# Designing a minibinder against a Theileria Rpr2/Rpp21 domain protein

The target is an RNase P Rpr2/Rpp21 subunit domain-containing protein from Theileria.

Target sequence: MSAEIDFDNLDSIFTFKSKKYNKPSEKNKFGQRVCFLLKSAQFFSTSNPNLSRFYIKELVEVCEKHLIRLSPKVKRKFCKGCYTYFVQGLNSHTTEPPDPVNNSDTNRSKTVKGNLAFLTCLMCTRTRAYPYKT

Starting binder: MINKKLTREEVEKFIDIFMDYLRNGNGDDPEFIKEAINLALRFFKFVLSEEDFEKFKKRFLEEVEKHPGDPEKLEEIIKRFLEEVLELFQ

The predicted pose of the binder on its target:
Amino acid sequence: MSAEIDFDNLDSIFTFKSKKYNKPSEKNKFGQRVCFLLKSAQFFSTSNPNLSRFYIKELVEVCEKHLIRLSPKVKRKFCKGCYTYFVQGLNSHTTEPPDPVNNSDTNRSKTVKGNLAFLTCLMCTRTRAYPYKT
Amino acid sequence: MINKKLTREEVEKFIDIFMDYLRNGNGDDPEFIKEAINLALRFFKFVLSEEDFEKFKKRFLEEVEKHPGDPEKLEEIIKRFLEEVLELFQ
Repeated sequence: MSAEIDFDNLDSIFTFKSKKYNKPSEKNKFGQRVCFLLKSAQFFSTSNPNLSRFYIKELVEVCEKHLIRLSPKVKRKFCKGCYTYFVQGLNSHTTEPPDPVNNSDTNRSKTVKGNLAFLTCLMCTRTRAYPYKT
Repeated sequence: MINKKLTREEVEKFIDIFMDYLRNGNGDDPEFIKEAINLALRFFKFVLSEEDFEKFKKRFLEEVEKHPGDPEKLEEIIKRFLEEVLELFQ
């Protein structure tokens, strides 16, 4: 399974806040612009970060104007605060919980609630949590 | 002036991304047309010096206005002007 954005599957990228607009015609109408902004932001993320941030800012404005909800996978690709498109190991840091260790003990085997990972933007220092699964 | 961190290969790839957007968009939708023109202008503004951009913008918009409501001509015009930008890079 790929962690990358699947630009051929618009349902994996965004939905409309009102379910009545989640028709194929409405999805395709905005899907091209959403995908262009994401592709452009990704493409410039290392070579021209300011232009990349410009495209993410445009993406956020389009989504707010048209009541579009980006999928969690897409939201994790950029910083909500400064609009930096994340490139692993360069401008972001992910902290994951340690692997579960040891055999199970019937008394204590399920004390851990769901796993959270923390994504930190190294450009503006904002951190957010998200559900983590292996 | 030209952004020194942007290479000719990067401009070529951006042109591919932009032309794909134009080909797959709804050319009959006036909002798509307006947005495509705006996105092209913002890229030109980013890459060119302020003085060169104003001259470029004037020429670009004059060409666009000659062919109102013609998405195939808009695609040709945008491609031509993006290639002019590309020729500024080695």

All structures and binding changes here are computed predictions, not measurements.

## The binder's helices and the target's F36 and F43

Round 1. The parent, meaning the best design so far, is the starting binder. Its I17, in helix 1, contacts target F36, K39 and F43. Its R42, in helix 2, touches target F54 and forms a salt bridge with E58. Is I17L+R42E predicted to be a poorer binder?

Result: No, about equivalent, so the parent stays. L17 keeps K39 and F43 but leaves F36, while E42 keeps only F54. Binder D20 also loses its salt bridge to target K39. Either these losses matter little or the mutations offset each other.

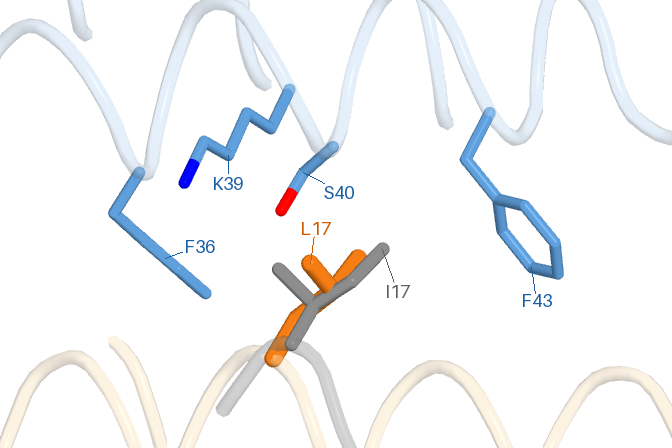
I17L beside target F36, K39, S40 and F43, with the old side chain gray, the new one orange and target residues blue. In every panel, a dashed line is a polar contact in that particular model; the description keeps to bonds found in a majority of the models.

Round 2. Binder F46, in helix 2, rests against target N48 and L51. Would changing it along with I17, as I17L+F46L, impair predicted recognition?

Result: Yes, recognition is predicted to suffer, and the pair is dropped. L17 now meets target K39 and S40, L46 trades its partners for F54, and contacts along helix 1 rearrange. The smaller leucine may fill the ring's place poorly, though F46L is not tested alone.

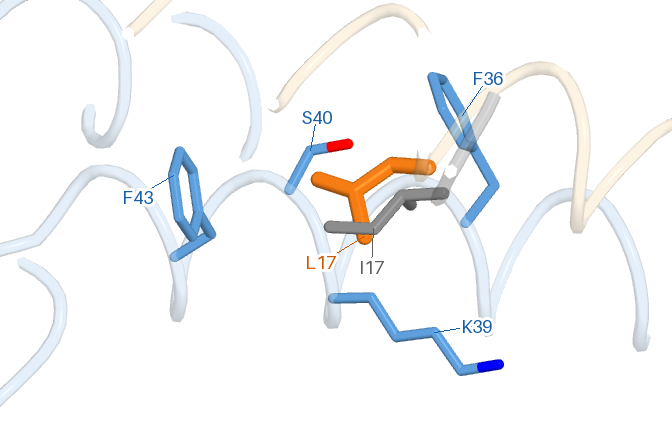
I17L with target F36, K39, S40 and F43.

Round 3. Binder E10, in helix 1, lies against target F43 and hydrogen-bonds to S47. Does E10D do anything to modelled binding?

Result: Yes, it weakens it. D10 only grazes F43, and the hydrogen bond is gone. Aspartate keeps the charge but is one carbon shorter, so reach probably matters.

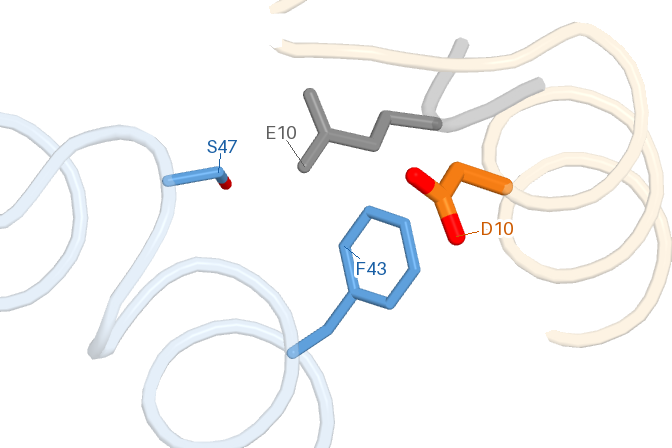
E10D with target F43 and S47.

Round 4. E10A removes the acid that reaches target F43 and S47 altogether. Does it give the target a stronger predicted partner?

Result: No, a weaker one, so E10 stays. A10 makes no lasting contact, binder L6 leaves target F44, and binder D20 loses its bridge to K39. Both replacements suggest that this position needs a long side chain able to hydrogen-bond.

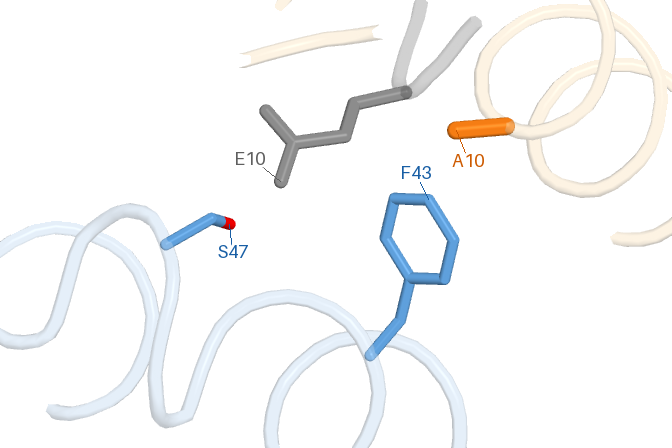
E10A with target F43 and S47.

## The region around the target's Q32 and R33

Round 5. Binder F18, in helix 1, touches target F36, and G25, in the following loop, brushes Q32. After F18L+G25V, how well is the binder expected to bind?

Result: Probably less well, and the pair is discarded. Both positions keep their partners, although binder I17 loses target K39. The contacts explain little; losing a ring or stiffening the loop could each be responsible.

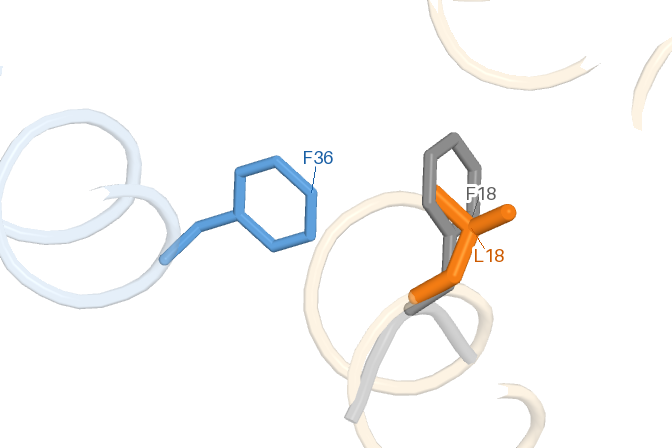
F18L with target F36.

Round 6. Binder N24, at the end of helix 1, touches target Q32, while I17 still meets F36, K39 and F43. Does I17L+N24K enhance predicted binding?

Result: Yes, and this becomes the parent. L17 contacts F36 and K39. K24 keeps Q32 and adds a backbone hydrogen bond with target N28, to which binder N26 also bonds. These bonds may outweigh K24's closeness to the like-charged K39. I17L brought no gain in its earlier pairings, which hints at N24K, but neither is tested alone.

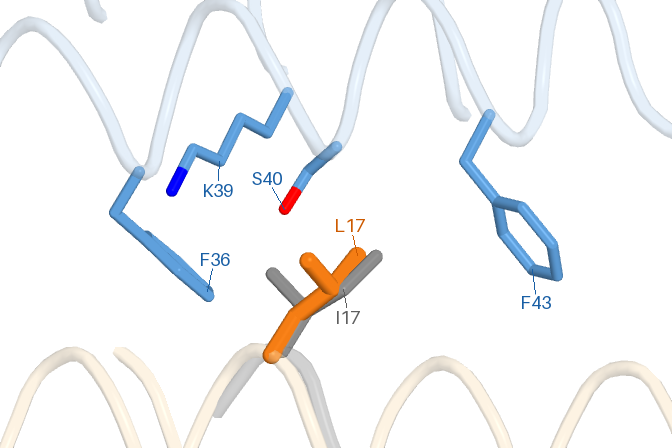
I17L with target F36, K39, S40 and F43.

Round 7. Binder Y21, in helix 1, lies against target Q32, R33 and F36. Binder E31, in helix 2, forms a salt bridge with target K29. Is Y21W+E31D a poorer binder in the model?

Result: Yes, far poorer, and it is rejected. The model cannot place this binder reliably, so there are no new contacts to interpret. A bulkier ring, a shorter acid or their combination could be at fault.

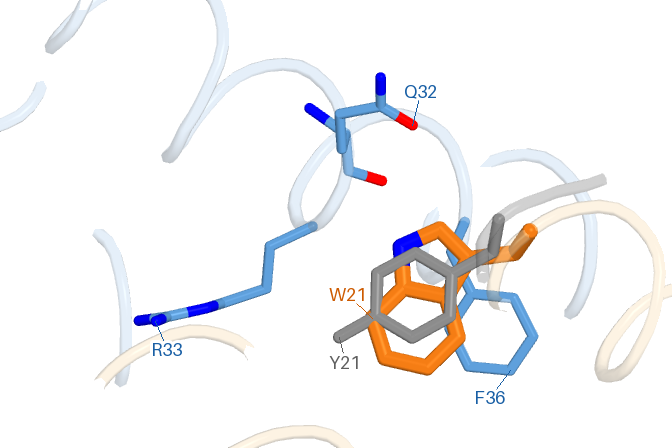
Y21W with target Q32, R33 and F36.

Round 8. Binder G25 lightly touches target N28 and Q32. Would changing it along with Y21, as Y21W+G25T, impair predicted recognition?

Result: No, it holds about steady, and the parent stays. W21 retains the tyrosine's partners, and T25 skims Q32. Binder E31 gains a hydrogen bond to target H66 as N26 loses its bond to N28. Tryptophan can apparently fit here, which casts suspicion on E31D in round 7 without proving it responsible.

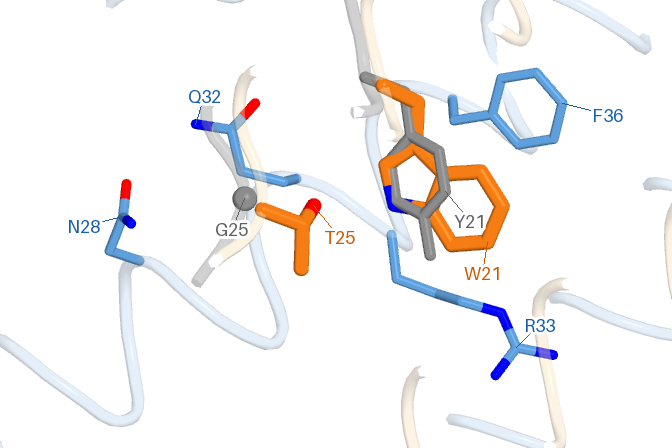
Y21W+G25T with target N28, Q32, R33 and F36.

## The target's F36 and its neighbours

Round 9. Binder L17 sits against target F36 and K39. Does L17G make any difference to computed binding?

Result: Yes, it weakens it greatly, so L17 stays. G17 hardly reaches F36, the binder settles into a different position, and its K24 loses target N28 and Q32. Glycine removes a hydrophobic side chain and tends to destabilize helices; both effects plausibly contribute.

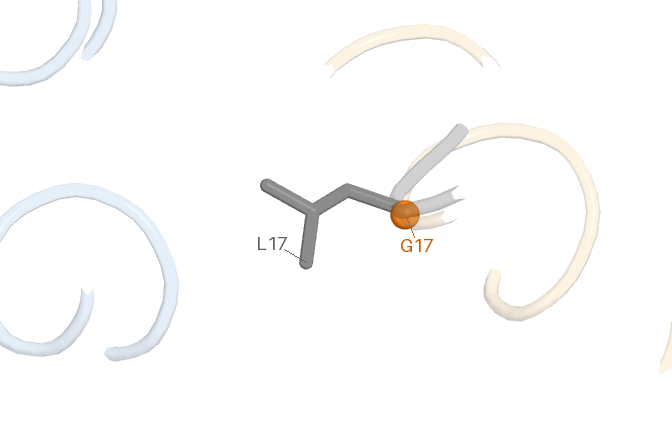
L17G, with the old binder laid onto the new pose and no target residue near enough to draw.

Round 10. In helix 2, binder A36 has no consistent partner, and binder L39 touches only target F36. Does A36D+L39W give the target a stronger predicted partner?

Result: Yes, and it becomes the parent. D36 forms a salt bridge with target R33. W39 spreads across target R33, F36, L37, F54, E58 and V62 and hydrogen-bonds to E58. Binder Y21 gains a hydrogen bond to R33 and binder E31 a salt bridge to K65, while the bonds to N28 and binder R42's bridge to E58 disappear. The large ring seems to fill space that leucine left open, and the acid complements R33, but their contributions cannot be separated.

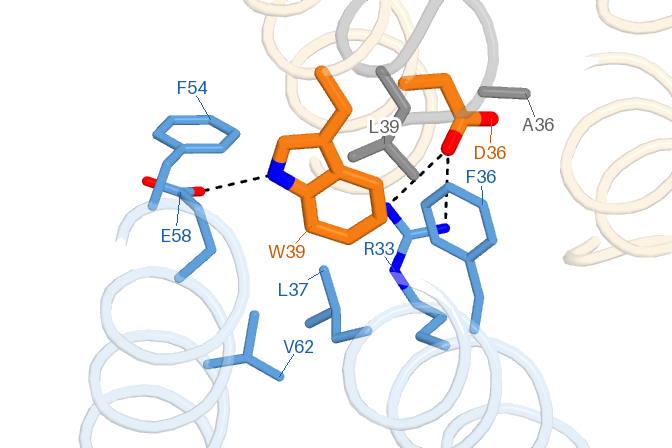
A36D+L39W with target R33, F36, L37, F54, E58 and V62.

## The target's F44 patch and the interface edges

Round 11. Binder F14, in helix 1, nestles among target F36, F43, F44 and Y55. The binder's own F43, in helix 2, lightly contacts target F44, L51 and Y55. After F14W+F43W, how well is the binder expected to bind?

Result: Probably far less well, and the pair is dropped. W14 hydrogen-bonds to target S40 but loses target F43. W43 meets L51 and hydrogen-bonds to Y55. Binder E31 loses K65. Two larger rings may crowd this patch despite the added hydrogen bonds.

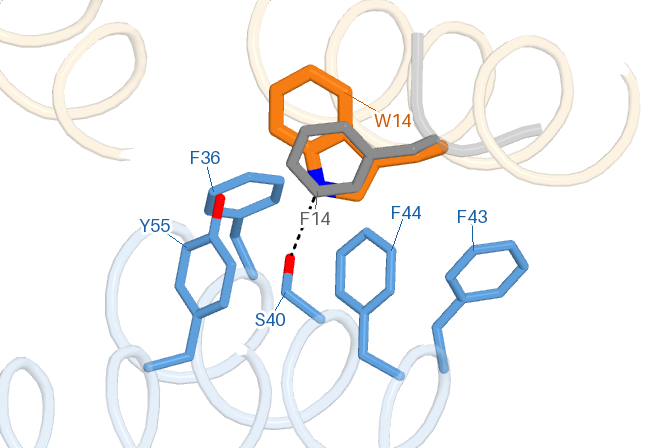
F14W with target F36, S40, F43, F44 and Y55.

Round 12. Binder F14 sits in that aromatic cluster, and binder F46 lies against target N48 and L51. Does F14N+F46P enhance modelled binding?

Result: No, it reduces it sharply, and the parent stays. The binder repositions. N14 keeps target F44 and hydrogen-bonds to Y55 but loses target F36 and F43, while P46 meets L51 and F54. Small, polar asparagine probably suits the cluster poorly, and proline may distort helix 2.

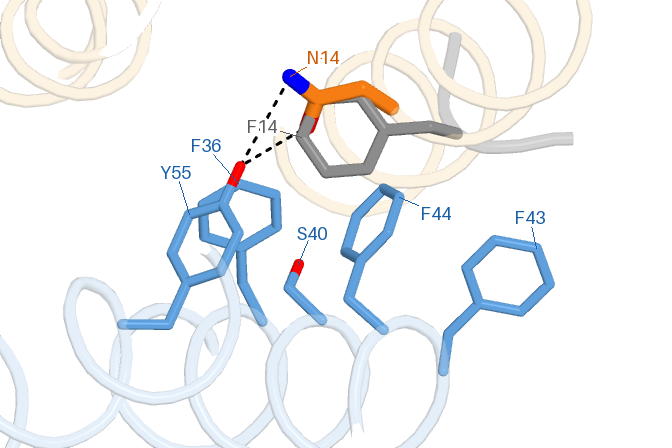
F14N with target F36, S40, F43, F44 and Y55.

Round 13. In the current parent, binder K24 touches only target Q32. Is K24I predicted to be a poorer binder?

Result: Yes, much poorer, so K24 stays. I24 keeps Q32 and adds a backbone hydrogen bond with it, yet the binder moves: its F14 loses target F36 and F44, and its L6 leaves F44. The local contacts do not explain this, though a branched hydrophobic residue may sit badly at the helix end.

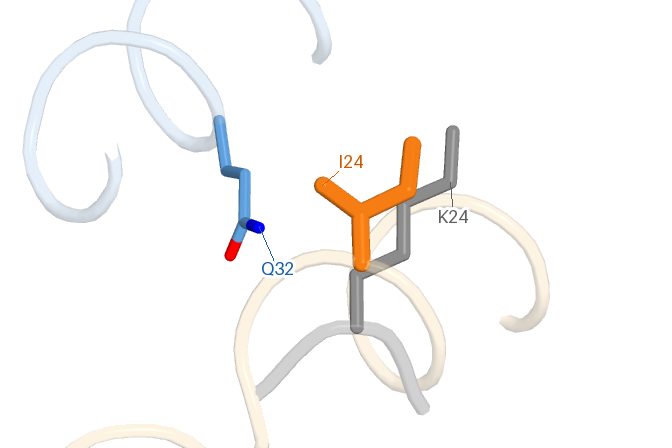
K24I with target Q32.

Round 14. Binder L6, at the start of helix 1, touches target F44, and K24 still meets Q32. Would L6F+K24R impair predicted recognition?

Result: Yes, and the pair is set aside. F6 reaches target F44, N48 and L51, and R24 keeps Q32, but binder E10 loses target F43 and binder E31 loses K65. Extra contact at one edge may come at a cost elsewhere, though neither mutation is isolated.

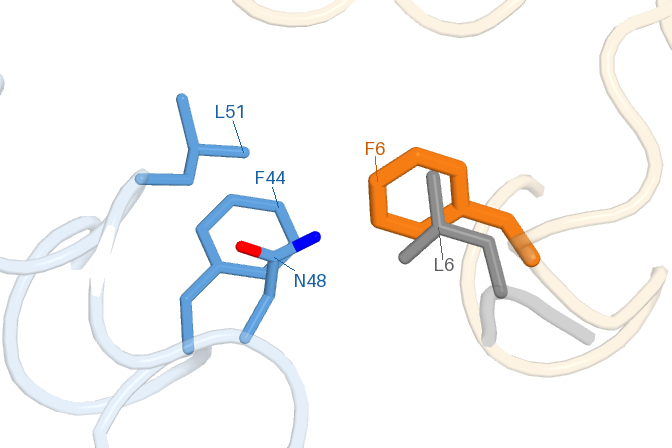
L6F with target F44, N48 and L51.

Round 15. L6K replaces the leucine touching target F44 with a charged residue. Does it do anything to computed binding?

Result: Yes, it strengthens it, and this becomes the parent. K6 has no persistent target partner, while binder F14 gains contact with target S40. The contacts offer little explanation; a lysine facing solvent may let helix 1 settle more favorably.

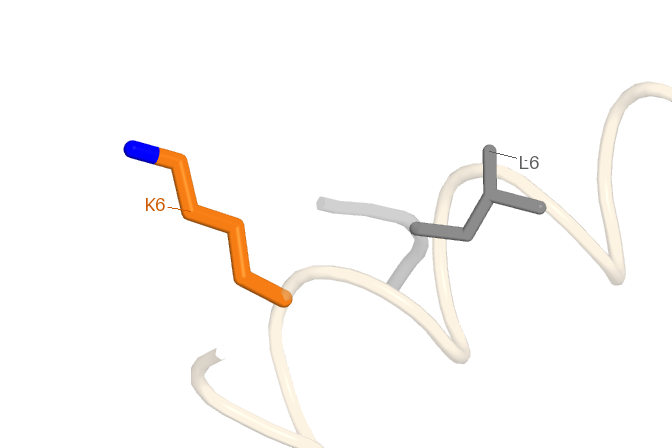
L6K, with the old binder laid onto the new pose and no target residue near enough to draw.

Round 16. Binder F43 now rests against target F44. Does F43M give the target a stronger predicted partner?

Result: No, a far weaker one, so F43 stays. M43 still touches F44, but binder F14 loses target Y55 and binder E31 loses K65. Together with round 11, this suggests that phenylalanine's particular size and shape help support the surrounding interface.

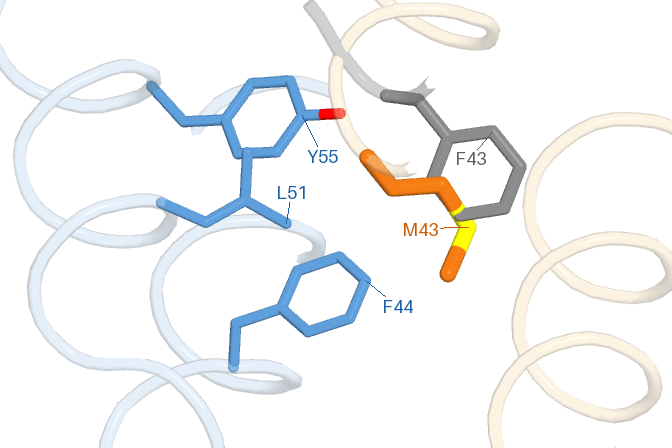
F43M with target F44, L51 and Y55.

## What this target wants

The best design is the round 15 parent, L6K+I17L+N24K+A36D+L39W. It has a confidently modelled interface and is predicted to bind far better than the starting binder.

Final binder: MINKKKTREEVEKFIDLFMDYLRKGNGDDPEFIKEDINWALRFFKFVLSEEDFEKFKKRFLEEVEKHPGDPEKLEEIIKRFLEEVLELFQ

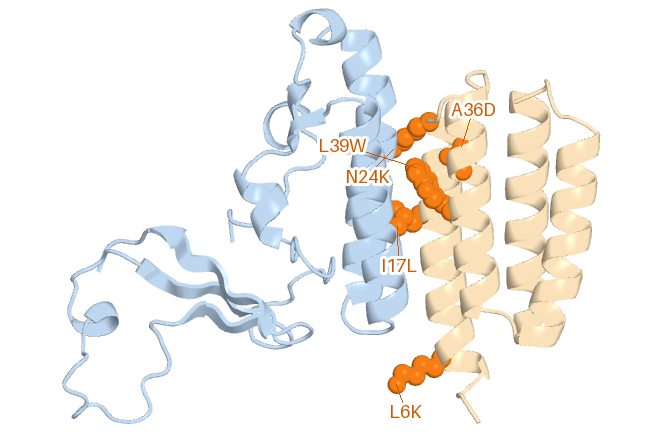
The final complex, with the target pale blue, the binder pale orange and side chains that differ from the start as orange spheres.

The predictions favor a hydrophobic centre over the target's F36, F43, F44 and Y55. On the binder, that means phenylalanine at 14, 18, 43 and 46, an aliphatic side chain at 17, an aromatic ring at 21 and tryptophan at 39, reaching toward target L37, F54 and V62. Apart from positions 17 and 43, this evidence comes from paired mutations.

Around that centre, they favor binder E10 reaching target S47, and acids facing the target's positive charges: binder D29 with K29, E31 with K65, and E35 and D36 with R33. Lysine is favored at binder positions 6 and 24.

They disfavor shortening binder E10, glycine at 17, isoleucine at 24, methionine at 43, and enlarging 14 and 43 together. Added local contacts deserve caution when they disturb the rest of the interface.